The starting design was a nanobody that sat against a putative molybdopterin oxidoreductase, or possibly a single domain of it, using all three CDRs and part of its framework. All structures and effects on binding described here come from computation, not experiment.

Target sequence: MILKNIFLQGIFPFDGAGLEKAVPIHSQLSHFVPDGVINQTLYFRGGNSSAELITVVLMRDGVPMRYFPIAAKGDVHVPLRVVEDIDGGSLIELRLLADTGVSGSVVIDMGMVEH

Starting nanobody: QVQLVESGGGLVQAGGSLRLSCAASGSNFRFQTWGWYRQAPGKQREVVATSPTEDYNLYADSVKGRFTISRDNDKNTVDLQMNNLKPEDTADYYCRAAVQVGPTSLERYWGQGTQVTVSS

Predicted complex (target, then binder):
């Protein structure tokens, strides 16, 4: 097992549940890191169609790991050099923070490598 | 010492149902994440169903619509209802729980496993 590229990507609708409740975006934005494997995040790109700030949250086993705020009607590209390896047995998934009543579409493109 | 104990495994005919249960003992933790994983002979352990938080569940594509995970935070238990079982579901099934123990620190606990055999 040399290197494997993993992508969590797509365009998804969202409805905010309040700024203190990160809600799941979509089940396809989840990944289980296999036993004996190390996962490293490489980049995050995101887009926000709504008129309000949203934040995409990278979760590890139900705990926030990284926060990616995206301005209203805006986008971000965050090059990530691995600050912390994600070990085997971890469940990672993306959630979204937005104020109650905020809705729109979010563009997600997160790249990772496993080795 | 924390222990997760699975029960409910066994032999069942294809098309049948089983309910797996898992309880934590020796723990004062309120676990945040629960899950069921399985390992067939000669294969890597794979995710079956997880409950990363209360009222949010994720399922492997191969079990969607057939399996249902449920949890009880007050009892520190998680169950897996398995319906319409297929021979491909034959595996050792493992319960997993995780808790945040620091700002960036997690502890994960695994059960010893329970065998499910689905005959044709």

Residues are numbered sequentially along each chain, without an antibody scheme. The nanobody's CDR3 gathered around target Asp61: Arg96 and Arg108 formed salt bridges to it, while Ala98 and Leu106 rested against it, as did Thr33 of CDR1. CDR2 lay across target Pro24, Ser27 and Leu91, and framework residues Tyr37 and Val47 covered target Phe32. This design served as the first reference, meaning the best so far. All substitutions were in the binder.

## Design 1: positions 56 and 100

Changing Tyr56 to Met and Gln100 to Met was predicted to be very harmful. The CDR2 tyrosine had leaned on target Pro24, and the CDR3 glutamine on target Val63. With flexible methionines at both sites, the nanobody could not be placed reliably, and neither substitution could be singled out.

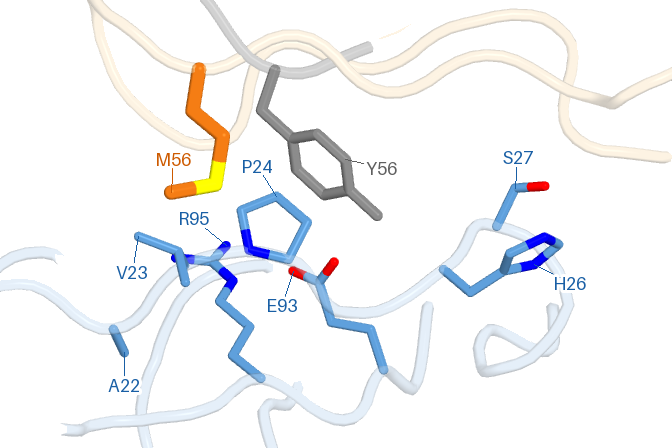
Tyr56 to Met near target Pro24, His26 and Ser27, with the old side chain gray, the new one orange and target residues blue. These views use one predicted model apiece and draw its polar contacts as dashes; a bond that most other predictions lack is treated as absent in the text.

## Design 2: positions 56, 105, 106 and 108

Tyr56 to Phe, Ser105 to Leu, Leu106 to Pro and Arg108 to Lys were together predicted to be very helpful, and all entered the reference. Without the hydroxyl, the ring at 56 touched target His26 and Ser27 as well as Pro24. In CDR3, Leu105 only grazed the target, while Pro106 kept the leucine's contacts with target Arg60, Asp61 and Val63, perhaps on a stiffer loop.

Lys108 still hydrogen-bonded to target Ser90 but lacked the arginine's salt bridges and its close approach to the like-charged target Arg60. Elsewhere, binder Thr33 lost its hydrogen bond to the backbone of target Asp61, and binder Thr53 reached target Pro24. The credit belonged to the set.

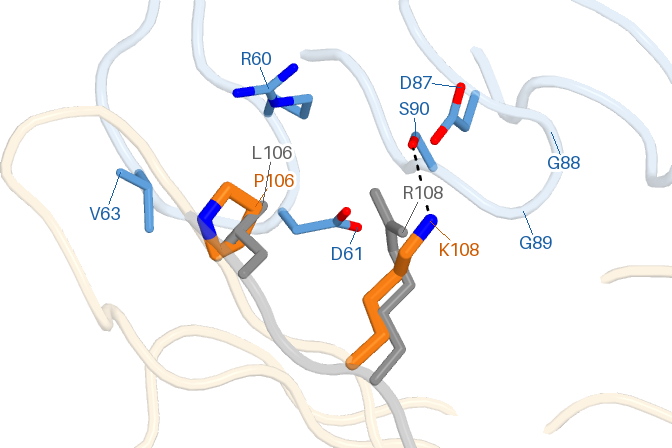
Arg108 to Lys and Leu106 to Pro beside target Arg60, Asp61, Val63, Asp87 and Ser90.

## Design 3: position 32

Gln32 to Lys, in CDR1, was predicted to be harmless but brought no gain, so the reference stayed. Both side chains lay against target Gly62, and the added charge found no partner.

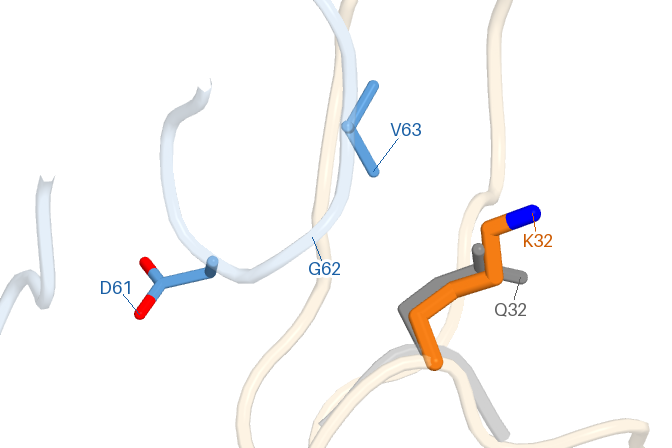
Gln32 to Lys next to target Asp61, Gly62 and Val63.

## Design 4: positions 53 and 106

The pairing of Thr53 to Asn with Pro106 to Arg was predicted to be severely harmful. Thr53 in CDR2 had touched target Pro24, and Pro106 had nestled against the target's Arg60 to Val63 stretch. No dependable pose remained. Losing the proline's rigidity may have contributed, though the effects were not separated.

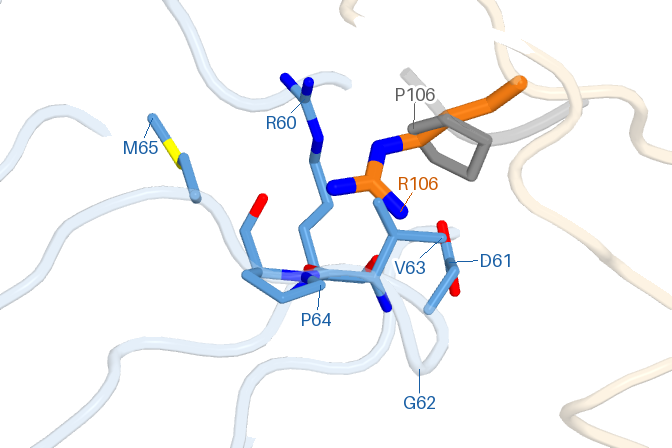
Pro106 to Arg, laid onto the earlier pose, near target Arg60, Asp61 and Val63.

## Design 5: position 104

On its own, Thr104 to Glu was predicted to be very harmful. This CDR3 residue had hydrogen-bonded to target Arg60 through its backbone, and the variant had no trustworthy placement. Glutamate could in principle make the same bond, so that contact does not explain the result. An altered loop shape or repulsion from the target's acidic residues might.

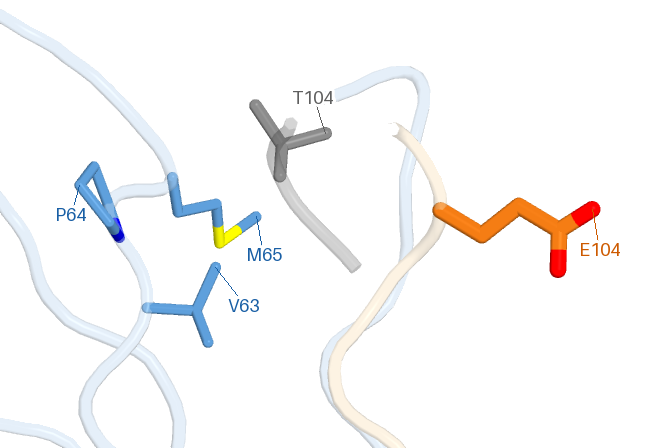
Thr104 to Glu, laid onto the earlier pose, near target Val63, Pro64 and Met65.

## Design 6: positions 30 and 32

Arg30 to Asp with Gln32 to Lys was predicted to be helpful, and both CDR1 substitutions were kept. Lys32 lay against target Gly62 as the glutamine had, and position 30 made no lasting contact before or after. Since Lys32 alone had been neutral, the gain pointed to Asp30, by itself or in concert with the lysine. The contacts offered no reason for it.

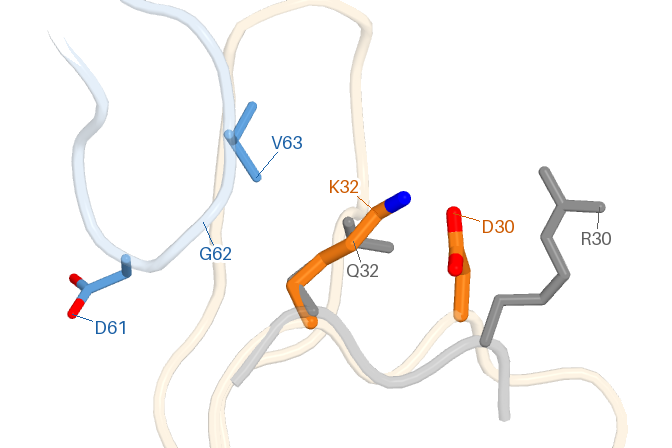
Gln32 to Lys and Arg30 to Asp, with target Asp61, Gly62 and Val63.

## Design 7: position 33

Thr33 to Val was predicted to be helpful and joined the reference. Valine has nearly the shape of threonine, with a methyl in place of the hydroxyl, and it kept this CDR1 position against target Asp61. The threonine's hydrogen bond to the target had disappeared in design 2, so the substitution may have removed a poorly satisfied polar group. Binder Lys108 also gained a salt bridge to target Asp61, and binder Pro52 replaced Thr50 against target Leu91.

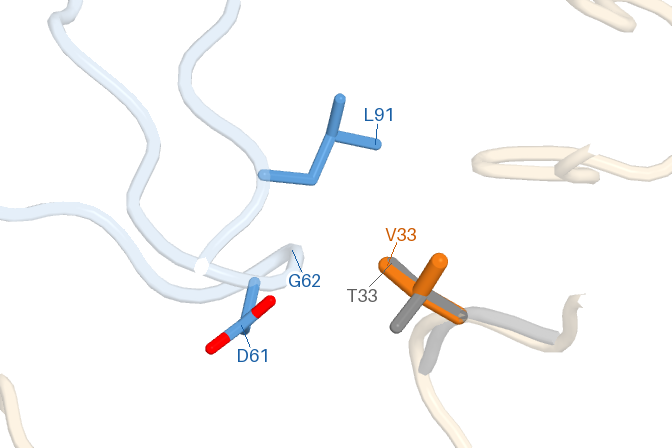
Thr33 to Val beside target Asp61, Gly62 and Leu91.

## Design 8: positions 52 and 108

Combining Pro52 to Val with Lys108 to Arg was predicted to be helpful, giving a new reference. In CDR2, Val52 met target Glu93, whereas the proline had touched target Leu91 and made a backbone hydrogen bond to target Arg95. Binder Thr50 and Leu58 took over from Tyr37 on target Phe32.

Arg108 kept the lysine's contacts and added a salt bridge to target Asp87 and a hydrogen bond to the backbone of target Gly88. Its broad guanidinium group plausibly suited this oxygen-rich patch better than a single amine, although its share of the gain was not isolated.

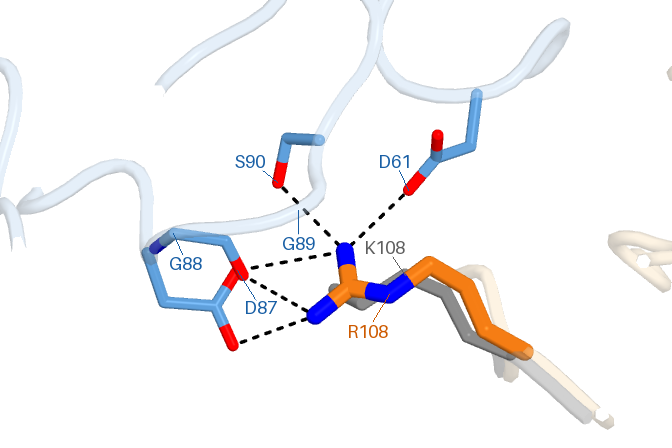
Lys108 to Arg among target Asp61, Asp87, Gly88, Gly89 and Ser90.

## Design 9: positions 32 and 56

Lys32 to Asn and Phe56 to Tyr were jointly predicted to be very harmful. Each gained a hydrogen bond to the target backbone, Asn32 at Gly62 and Tyr56 at Ser27. However, the ring no longer packed against target His26 and Ser27, and binder Thr50 and Leu58 left target Phe32. The new bonds may not have repaid the lost packing and the cost of stripping water from polar groups.

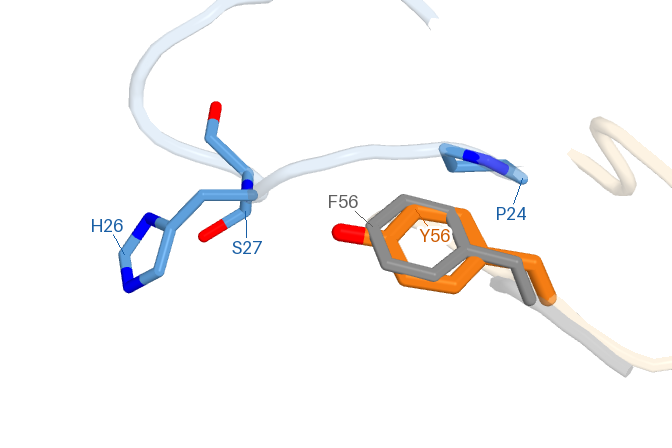
Phe56 to Tyr beside target Pro24, His26 and Ser27.

## Design 10: positions 96 and 106

A harmful effect was predicted for Arg96 to Tyr with Pro106 to Arg. Tyr96 merely brushed target Phe32, giving up the salt bridge to target Asp61 and the hydrogen bond to the backbone of target Gly89. Arg106 formed salt bridges with target Asp61 and Asp87 but also came near the positive target Arg60. An arginine elsewhere in CDR3 apparently could not make up for what was removed.

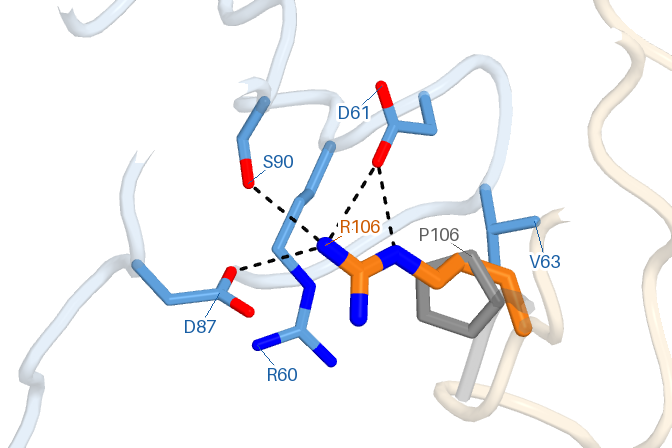
Pro106 to Arg among target Arg60, Asp61, Val63, Asp87 and Ser90.

## Design 11: positions 98 and 108

Ala98 to Gly together with Arg108 to Gly was predicted to be strongly harmful. Both side chains had contacted target Asp61, and the arginine had also held the target's Asp87 to Ser90 segment. No reliable pose was found, perhaps because the glycines both removed these contacts and loosened CDR3.

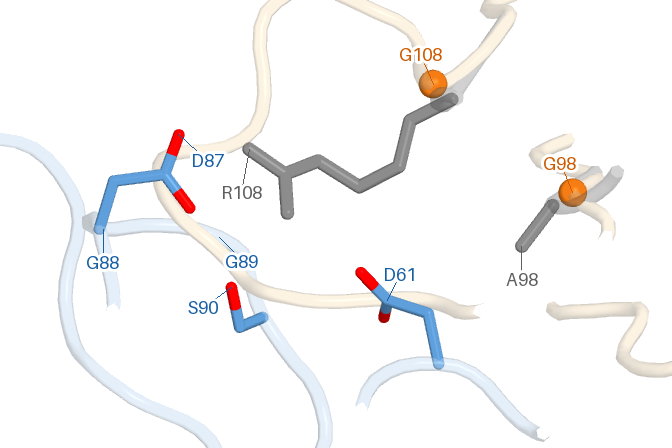
Arg108 to Gly and Ala98 to Gly, laid onto the earlier pose, near target Asp61, Asp87 and Ser90.

## Design 12: positions 50 and 52

In CDR2, Thr50 to Ile and Val52 to Met were predicted to be harmful as a pair. Met52 kept the contact with target Glu93 and extended to target Pro24. Ile50, however, left target Phe32 and only skimmed target Leu91, and binder Leu58 also came off the phenylalanine. The extra hydrophobic bulk seemed to disturb the fit.

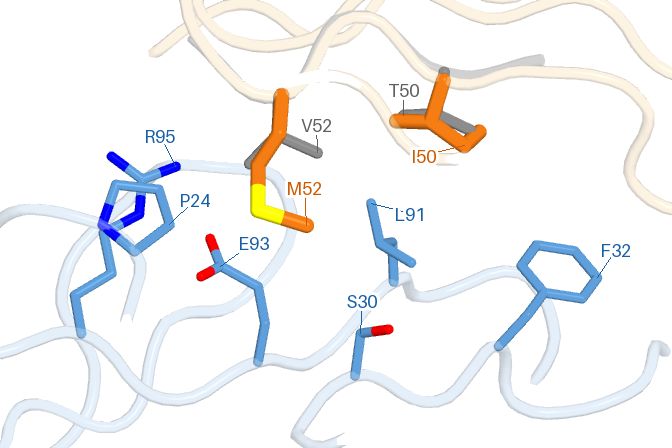
Val52 to Met and Thr50 to Ile near target Pro24, Phe32, Leu91 and Glu93.

## Design 13: positions 55 and 98

Asp55 to Tyr with Ala98 to Ile was predicted to be harmful. Position 55 in CDR2 went from no stable contact to a glancing one with target Lys21. Ile98 still met target Asp61, but CDR1 changed partners: Val33 moved from target Asp61 to Leu91, and Lys32 from target Gly62 to Val63. Crowding by the branched isoleucine is one possible reading.

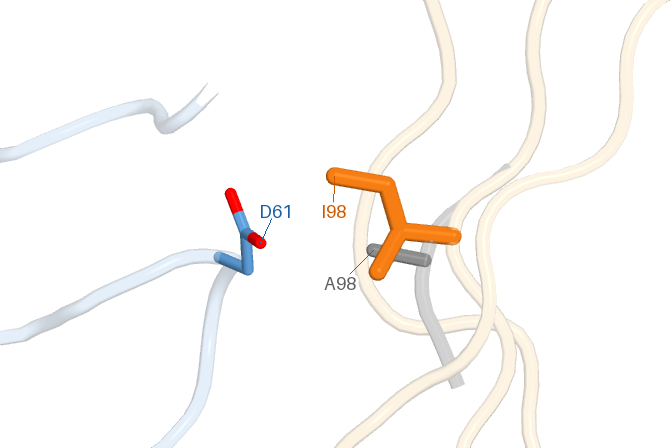
Ala98 to Ile beside target Asp61.

## Design 14: positions 30, 33, 56 and 106

The combination of Asp30 to Arg, Val33 to Thr, Phe56 to Tyr and Pro106 to Val was predicted to be very harmful. Arg30 stayed clear of the target, and Thr33 still touched target Asp61. Tyr56 again exchanged packing on target His26 and Ser27 for a hydrogen bond, while Val106 missed target Arg60. The result agreed with earlier preferences at these positions without showing which mattered most.

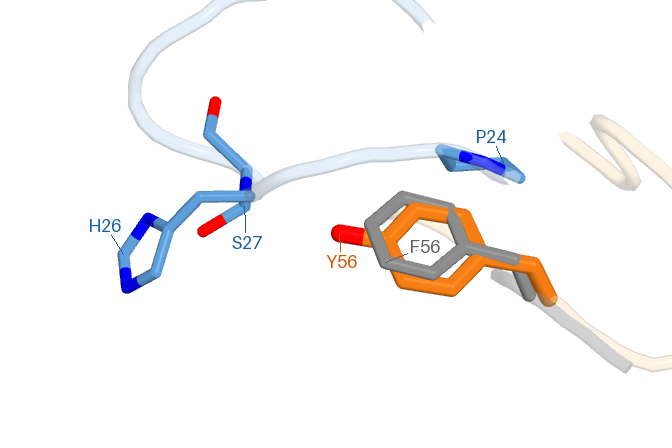
Phe56 to Tyr with target Pro24, His26 and Ser27.

## Design 15: positions 52, 53, 106 and 108

Made together, Val52 to Tyr, Thr53 to Arg, Pro106 to Asn and Arg108 to Asn were predicted to be severely harmful. Large side chains replaced small ones facing target Glu93 and Pro24, while CDR3 lost its proline and a charge that had paired with target Asp61 and Asp87. The complex could not be modelled with confidence, and either loop might have been responsible.

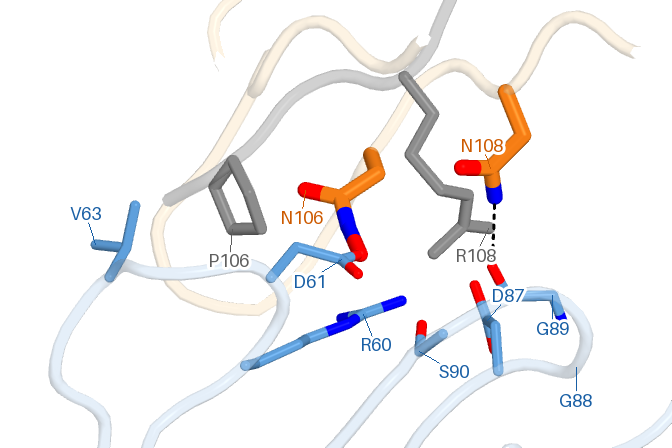
Arg108 to Asn and Pro106 to Asn near target Arg60, Asp61, Val63 and Asp87.

## Design 16: positions 55 and 108

Asp55 to Tyr plus Arg108 to Trp was predicted to be very harmful. Neither aromatic residue held a contact with the target. The nanobody shifted, and its Arg96 and Ala98 both let go of target Asp61. Bulky, uncharged tryptophan probably could not stand in for arginine between the target's aspartates.

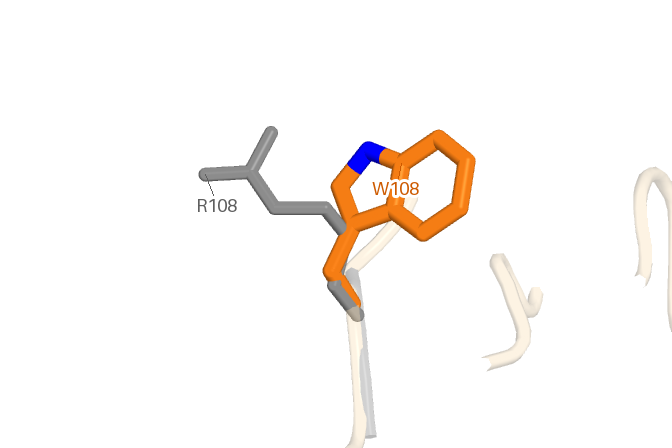
Arg108 to Trp, with the old binder laid onto the new pose and no target residue near enough to draw.

## Design 17: positions 96 and 108

A strongly harmful effect was predicted for Arg96 to Lys with Arg108 to Pro. Both arginines had formed salt bridges to target Asp61, whereas neither replacement engaged the target consistently, and the pose moved. Keeping a positive charge at 96 was not enough in this setting, though lysine was not tried there alone.

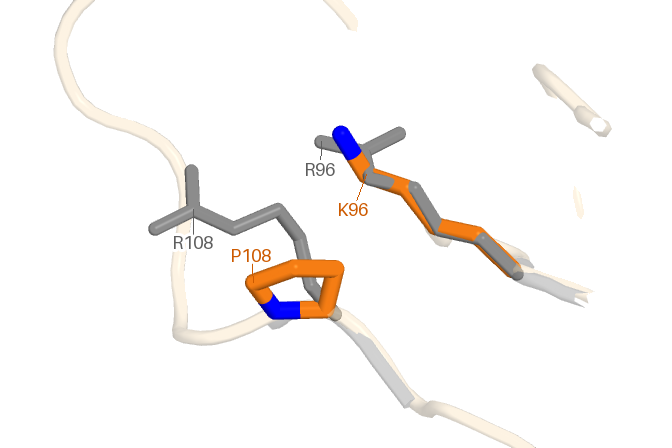
Arg108 to Pro and Arg96 to Lys, with the old binder laid onto the new pose and no target residue within drawing range.

## Design 18: position 106

Pro106 to Ile was predicted to be harmful by itself. Isoleucine touched target Arg60, Asp61 and Val63 just as proline had, but binder Arg108 lost its packing on target Asp61 and Gly89 and its hydrogen bond to target Gly88. This suggested that the proline's value lay in shaping CDR3 and so positioning the arginine.

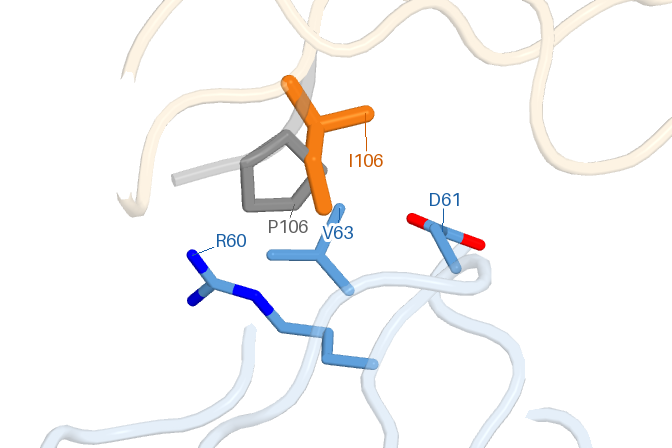
Pro106 to Ile against target Arg60, Asp61 and Val63.

## Design 19: position 96

Shortening Arg96 to Ser was predicted to be harmful. Serine made no persistent contact, so the salt bridge to target Asp61 and the hydrogen bond to target Gly89 were lost from this position. Binder Arg108 switched its hydrogen bond from the backbone of target Gly88 to that of Gly89, which apparently did not compensate.

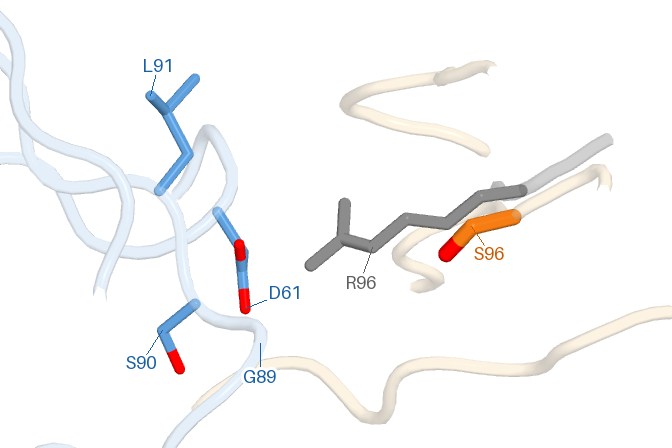
Arg96 to Ser near target Asp61, Gly89, Ser90 and Leu91.

## The resulting nanobody and what the target wants

Design 8 was the best overall and was predicted to be far better than the start. It carried Arg30 to Asp, Gln32 to Lys, Thr33 to Val, Pro52 to Val, Tyr56 to Phe, Ser105 to Leu and Leu106 to Pro, with arginine restored at 108.

Final nanobody: QVQLVESGGGLVQAGGSLRLSCAASGSNFDFKVWGWYRQAPGKQREVVATSVTEDFNLYADSVKGRFTISRDNDKNTVDLQMNNLKPEDTADYYCRAAVQVGPTLPERYWGQGTQVTVSS

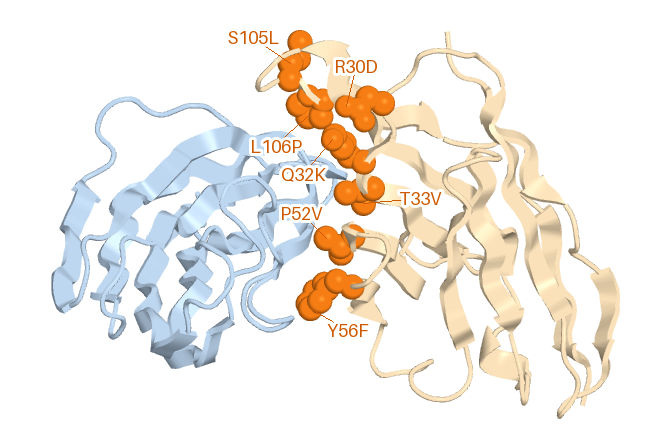
The whole final complex, with the target pale blue, the binder pale orange and side chains that differ from the start as orange spheres.

The predictions favored a binder anchored on target Asp61 and the Asp87 to Ser90 segment by arginines at 96 and 108, which can engage carboxylates and backbone oxygens together. Around that anchor they favored compact binder residues: proline at 106, valine over threonine at 33 and, on evidence from paired substitutions only, alanine at 98. Threonine was preferred to glutamate at 104, and aspartate to arginine at 30 alongside Lys32, for reasons the contacts left open.

Across the rest of the interface, the predictions favored close packing, with binder Phe56 on target Pro24, His26 and Ser27, binder Val47, Thr50 and Leu58 around target Phe32, and modest side chains at 52 and 53. These preferences came from combined substitutions and are less certain individually. The predictions argued against uncharged replacements for either anchoring arginine, replacing Pro106, adding bulk at 50, 52, 53 or 98, and trading the packing of Phe56 for a tyrosine hydrogen bond.